# Editing a helical minibinder against an AraC-type DNA-binding domain

The starting design is a 76-residue minibinder that lays two helices and their connecting loop against an AraC-type DNA-binding domain from Burkholderiales.

Target sequence: MLSLAALELRHLAPPPPAPTLRWSEGELERLERARELLATRMDRDITLAWLCASVGMNEHRLKQGFRSVFGTTPQRMLLELRMRRAWALLETGCQVAQAGWQVGYAHPSNFSAAFTRFFGRSPKSVFGRRSG

Starting binder: MPLTKAEQLAAEFREELRLFFMAFRMELRELLRDFREDPEASPEEFREEFREFLEESRQLFRNFLRDFREYVREQQ

A model of the two together, with the target as the first chain:
């Protein structure tokens, strides 16, 4: 286990370069396509490997690009997309299990866990108190 | 016999806490898998991403506790 001081000293680095100096136009297009795939396919079982294959980038490069260009990771972006969509579905009266399934969770408990960590309260706790 | 208010709140806290840590474990497992499976990942990149994950997790847990305390106040 590394000490925090050793980690901090070894990781002092300059800010990342501007995207146009580091990323080709083709790579930027692939990153945008990956973002679109996350947004349009969030209801599917999306793996990082599938996303990479779909846009023709390796995992390392894709994660670097997401951090550089979008300020996040593909996994965090997908999570946020799913949670925002799930919240909207629940507001319209969708049942918890149905909302989870519609945003790509095969198991209701996994959806409830992700929702709870993201929003700080379970879906039942927030929406189960509303009259039907 | 219906549960007391305190018993209901304790049960709700236990379930919410269980869900919070279930998600934490799922996310940690995915982080570790991604770095194990990425031959181009450097130890330095792993340490930075892991540190960010822990910092985010600490903040989310503080928010979780604050939100539950506020919920308890609303039940009084």
């Amino acid at each position: 286990m590394l000490s925090l001081a050793a980690l901090e000293l070894r990781h002092l680095a300059p800010p990342p370069p501007a995207p146009t100096l580091r990323w080709s136009e083709g790579e930027l297009e692939r990153l945008e396509r990956a973002r679109e795939l996350l947004a349009t396919r969030m209801d599917r079982d999306i793996t990082l490997a599938w996303l990479c294959a779909s846009v023709g980038m390796n995992e390392h490069r894709l994660k670097q690009g997401f951090r550089s260009v979008f300020g996040t990771t593909p996994q965090r972006m997908l999570l946020e997309l799913r949670m925002r969509r799930a919240w909207a579905l629940l507001e319209t009266g969708c049942q918890v299990a149905q909302a989870g399934w519609q945003v790509g969770y095969a198991h209701p408990s996994n959806f409830s866990a992700a929702f709870t960590r993201f929003f700080g309260r379970s879906p039942k706790s927030v929406f189960g108190r509303r009259s039907g | 016999m219906p549960l007391t208010k305190a018993e209901q709140l304790a049960a709700e806290f236990r379930e919410e806490l269980r869900l919070f840590f279930m998600a934490f474990r799922m996310e940690l497992r995915e982080l570790l898998r991604d770095f194990r499976e990425d031959p181009e990942a450097s130890p330095e990149e792993f340490r930075e991403e892991f540190r960010e994950f822990l910092e985010e997790s600490r903040q989310l847990f503080r928010n979780f506790l604050r939100d539950f305390r506020e919920y308890v106040r609303e039940q009084q």

On binder helix 1, L19, M22, A23 and M26 cover a patch formed by target S109, N110, S112, A113 and T116. Both helices surround target R117, while acidic residues in the loop and helix 2 reach target H60, R67 and R76.

All structures and binding outcomes here come from computer models, and none is measured. Each round edits the parent, meaning the best design so far. Residues belong to the binder unless marked as the target's.

## Round 1: E27R/E56S

With E27R/E56S, predicted affinity is much lower. In the parent, E27 forms a salt bridge with target R117, and E56 forms one with target R76. The variant has no reliable binding pose. Removing both acids and adding a positive charge near these arginines probably spoils the charge match, though the two effects cannot be separated.

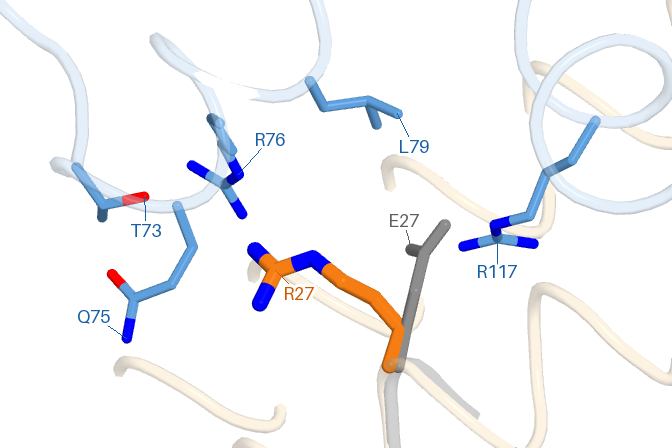
E27R overlaid on the parent's pose, with the old side chain gray, the new one orange, and target residues including R76 and R117 blue. The close-ups each come from a single predicted structure, whose polar contacts are dashed; the description keeps to bonds found in a majority of the models.

## Round 2: E16Q/D67N

E16Q/D67N is expected to help greatly, and both edits carry forward. Q16 keeps a hydrogen bond to the backbone of target S122 and trades the bond to that side chain for one to target S125. Where D67 only grazes target F119 and G120, N67 hydrogen-bonds to both backbones and rests against target L2, G120 and R121.

Amides can donate hydrogen bonds to backbone carbonyls, which charged carboxylates cannot. That may explain the gain, but neither edit is tested alone.

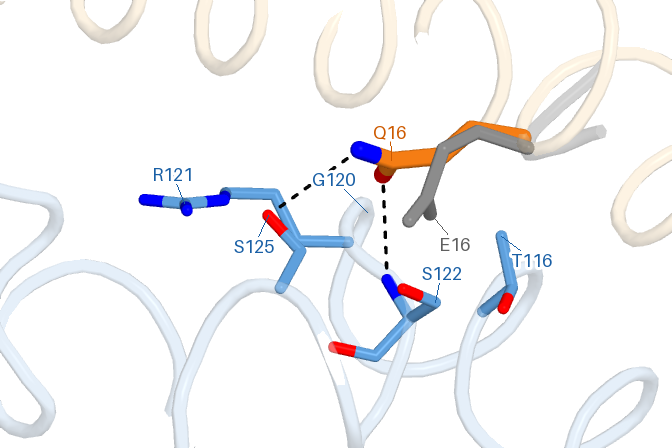
E16Q beside target R121, S122 and S125.

## Round 3: M26R/E45Q

M26R/E45Q is predicted to be very harmful. The parent's M26 lies against target N110, and E45 hydrogen-bonds to target H60. The variant cannot be placed with confidence, so its contacts are unknown. Both edits make the binder more positive, plausibly a poor fit for this arginine-rich surface.

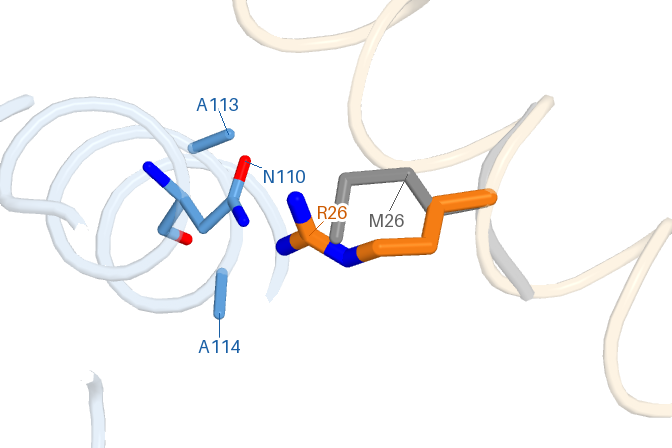
M26R overlaid on the parent's pose, near target N110, A113 and A114.

## Round 4: A41S/N63W

Predicted affinity is far lower for A41S/N63W. A41 makes only marginal contact with target H60, whereas N63 hydrogen-bonds to the backbone of target F119 in this parent. No dependable complex emerges after the edits. Tryptophan may be too bulky so close to the target's backbone, although the loop serine could also contribute.

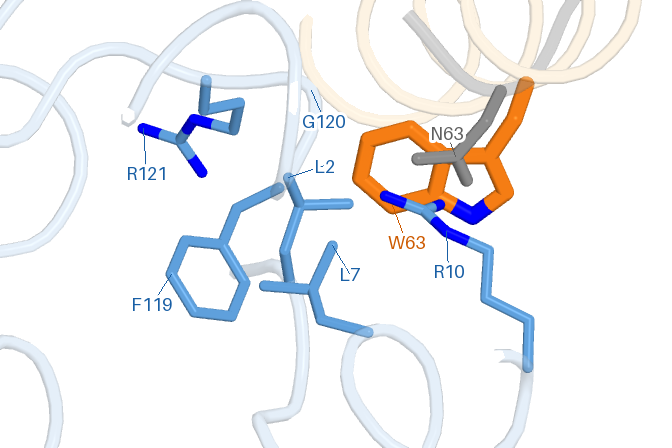
N63W overlaid on the parent's pose, near target F119, G120 and R121.

## Round 5: Q16Y/L19S

Q16Y/L19S is expected to hurt badly. Y16 still touches target S122 but loses glutamine's hydrogen bonds to that residue's backbone and to target S125. S19 keeps contact with target A113 and T116 but no longer reaches target S112. Lost hydrogen bonds and thinner nonpolar packing are both reasonable explanations.

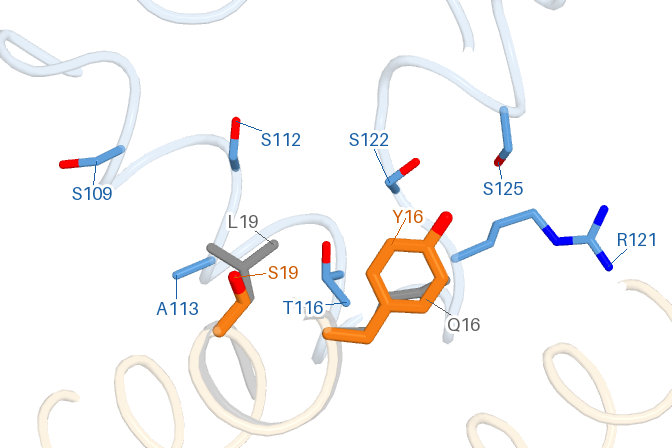
Q16Y/L19S with target S112, A113, T116, S122 and S125.

## Round 6: A23G

A23G gives higher predicted affinity and joins the parent. Alanine sits against target A113 and R117, which glycine hardly contacts. Elsewhere, M22 regains contacts with target S109 and N110 that it lost in round 2, and the salt bridge to target R117 passes from E27 to E56.

Glycine usually costs helix stability, but here removing a methyl group may let the neighboring side chains settle more comfortably against the target.

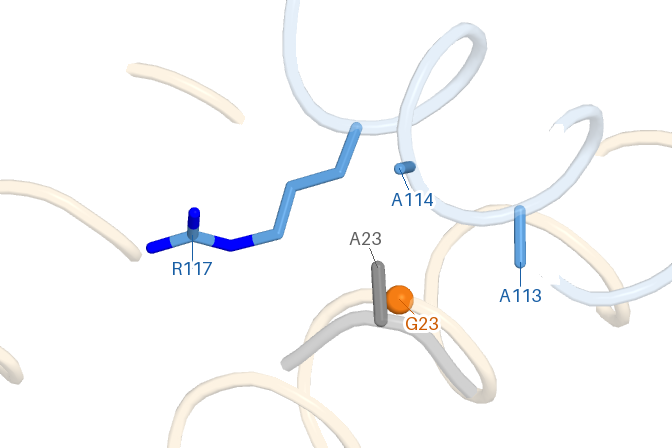
A23G facing target A113, A114 and R117.

## Round 7: E45D

E45D is predicted to be harmless but offers no gain, so the parent stays. The shorter acid loses the hydrogen bond to target H60, as does D38, while E49 switches its salt bridge from target R67 to target K63. The bonds to the histidine appear dispensable, at least with the negative charge preserved.

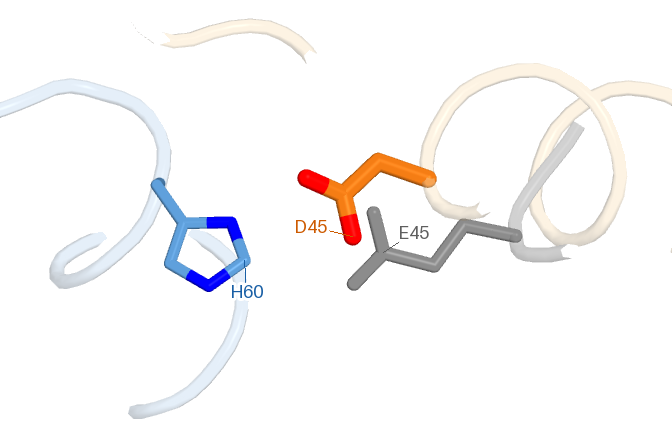
E45D next to target H60.

## Round 8: L19V/F53Q

The L19V/F53Q variant has much lower predicted affinity. Like serine earlier, V19 falls short of target S112. Q16 also loses its bond to the backbone of target S122, and M22 loses target S109 and N110. Position 53 only skims target R76 and R117 before and after.

Leucine's reach may help seat helix 1, but losing phenylalanine could also disturb the binder's own core.

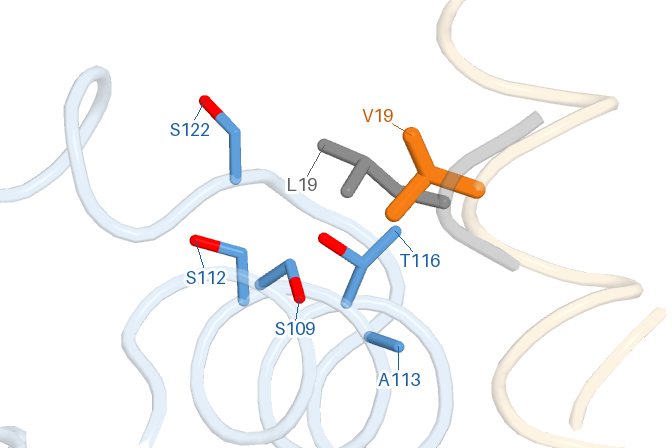
L19V among target S112, A113 and T116.

## Round 9: F24E/E40Q

F24E/E40Q leaves predicted affinity about the same and is not kept. F24 scarcely meets target R117, whereas E24 forms a salt bridge with it. Q40 touches target H60 just as E40 does. Meanwhile S57 loses its hydrogen bond to target R117, so the arginine may simply be exchanging one partner for another.

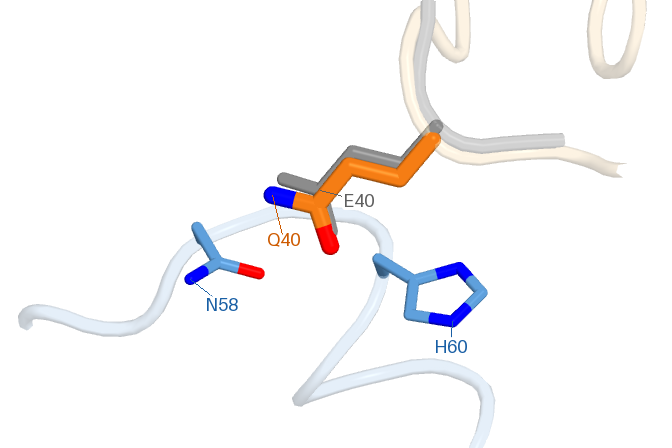
E40Q near target N58 and H60.

## Round 10: E12L/N63Y

E12L/N63Y is expected to hurt severely. E12 has no consistent target contact, and in the current parent N63 only brushes target F119 and G120. The variant's placement is uncertain. This second setback with an aromatic at 63 suggests limited room, although both cases include another edit.

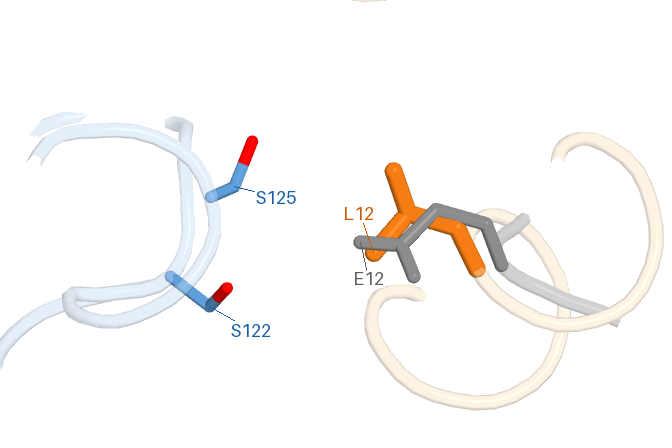
E12L overlaid on the parent's pose, with target S122 and S125.

## Round 11: E45N/N67W

Predicted affinity falls sharply with E45N/N67W. In the parent, E45 hydrogen-bonds to target H60, while N67 bonds to the backbone of target F119 and nestles against target G120 and R121. The variant yields no trustworthy pose. Since round 7 tolerates losing the histidine bond, the likelier causes are the lost charge at 45 or the large ring replacing the amide at 67.

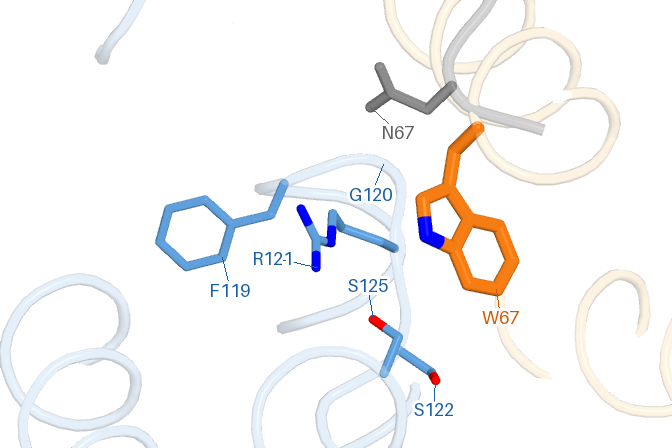
N67W beside target F119, G120 and R121.

## Round 12: F20W

F20W is predicted to be neutral, and the parent keeps phenylalanine. Both rings lie against target R117, and tryptophan also reaches target T116. There seems to be room for a larger aromatic, but the added contact brings no clear benefit.

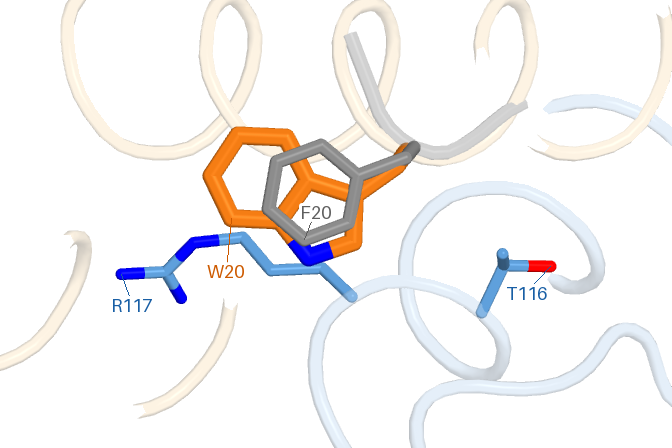
F20W with target T116 and R117.

## Round 13: G23M/F24I

For G23M/F24I, predicted affinity is far lower. G23 lies just within reach of target A113 and R117, and F24 grazes the same arginine. The edited binder finds no convincing pose. Given that glycine outperforms alanine at 23 and position 24 tolerates glutamate, crowding by methionine is the leading suspect, though it is not isolated.

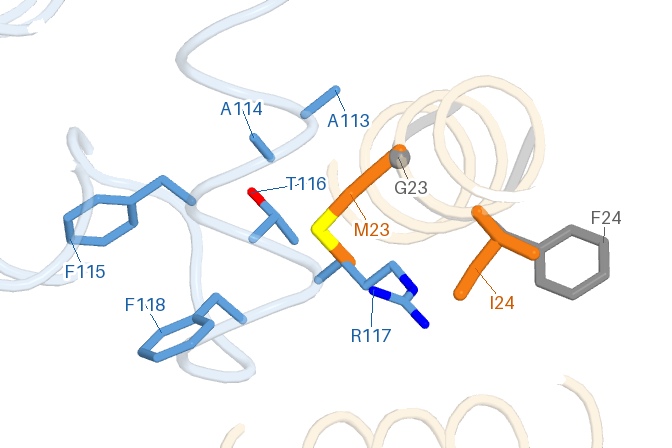
G23M/F24I overlaid on the parent's pose, facing target A113, A114 and R117.

## Round 14: F20W/E40L

F20W/E40L is expected neither to help nor to hurt, and is not carried forward. W20 again adds contact with target T116, while L40 gives up the contact E40 makes with target H60. Because F20W alone is neutral, this loop contact probably contributes little.

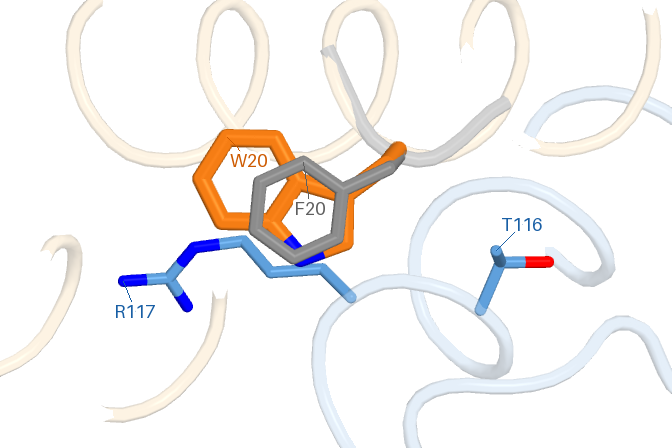
F20W, from the F20W/E40L variant, beside target T116 and R117.

## Round 15: E40Y

Predicted affinity is essentially unchanged by E40Y, so E40 stays. Tyrosine leans on target H60 as glutamate does. With glutamine and leucine also tolerated, position 40 appears to need no particular chemistry.

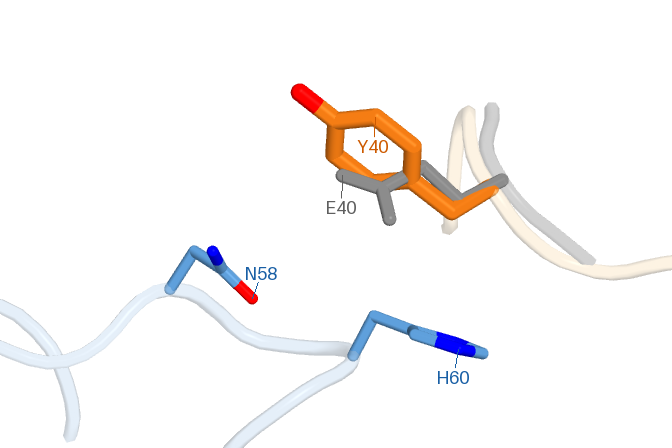
E40Y near target N58 and H60.

## Round 16: E37F/F53K

E37F/F53K is predicted to be harmful. Position 37 has only a glancing contact with target E59 either way, but K53 brings a positive charge close to target R117. D38 and E49 shift as they do in the neutral round 7, so those changes are unlikely to explain the loss. Repulsion or weaker packing within the binder seems more plausible.

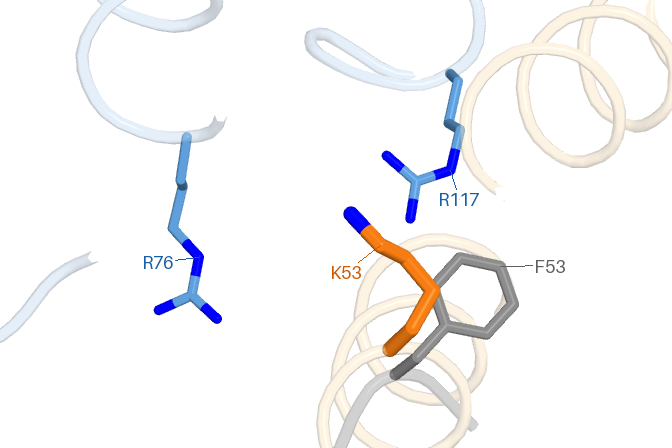
F53K near target R76 and R117.

## Round 17: E49L

E49L alone makes predicted affinity much lower. The parent's E49 forms salt bridges with target R67 and R76, which leucine cannot do, and the variant has no well-defined binding pose. This single edit is the most direct evidence that the arginine pair favors an acidic partner.

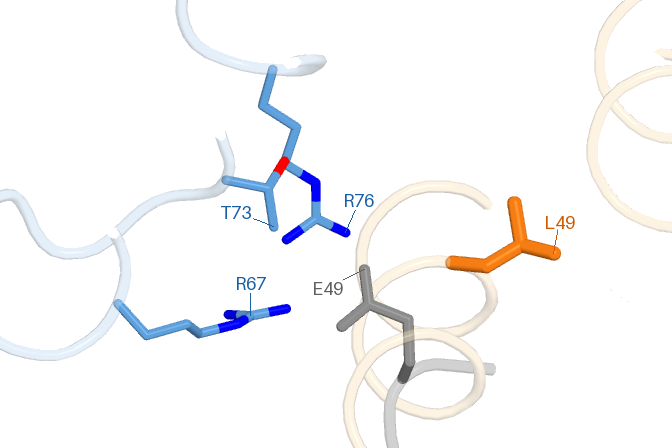
E49L overlaid on the parent's pose, with target R67, T73 and R76.

## The final design: E16Q/A23G/D67N

The best design is the parent from round 6. Its predicted affinity is much higher than the starting design's, and its interface is modelled with confidence.

Final binder: MPLTKAEQLAAEFREQLRLFFMGFRMELRELLRDFREDPEASPEEFREEFREFLEESRQLFRNFLRNFREYVREQQ

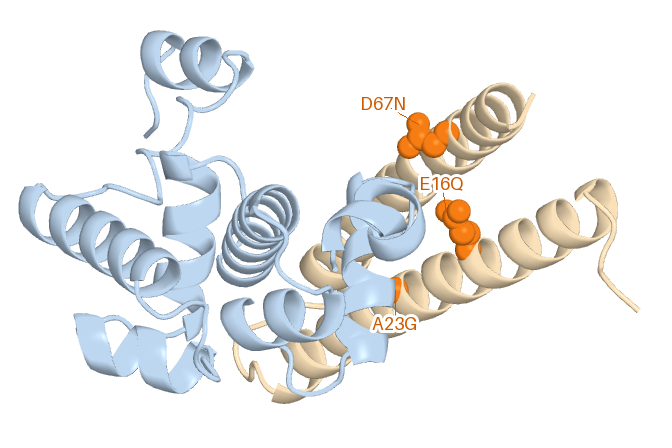
The final complex, with the target pale blue, the binder pale orange, and the E16Q, A23G and D67N sites as orange spheres.

## What this target wants from a binder

The predictions favor acids facing the target's basic residues. E49 pairs with target R67 and R76 and has the clearest support. Around it, D38 pairs with target K63, E52 with target R67, and E56 with target R76 and R117.

On helix 1, they favor nonpolar L19, M22 and M26 over the target's S109 to T116 stretch, with glycine at 23 and room for either phenylalanine or tryptophan at 20. They also favor the amide pair Q16 and N67, which bond to the backbones of target S122 and F119, respectively.

Changes expected to hurt include removing the acid at 49, adding positive charge at 26, 27 or 53, shortening L19, replacing F53 with a polar residue, and adding bulk at 16, 23, 63 or 67. Most of these warnings rest on paired edits, so the blame on any one position is tentative. Edits at 40 and the conservative E45D, all near target H60, are predicted to make little difference.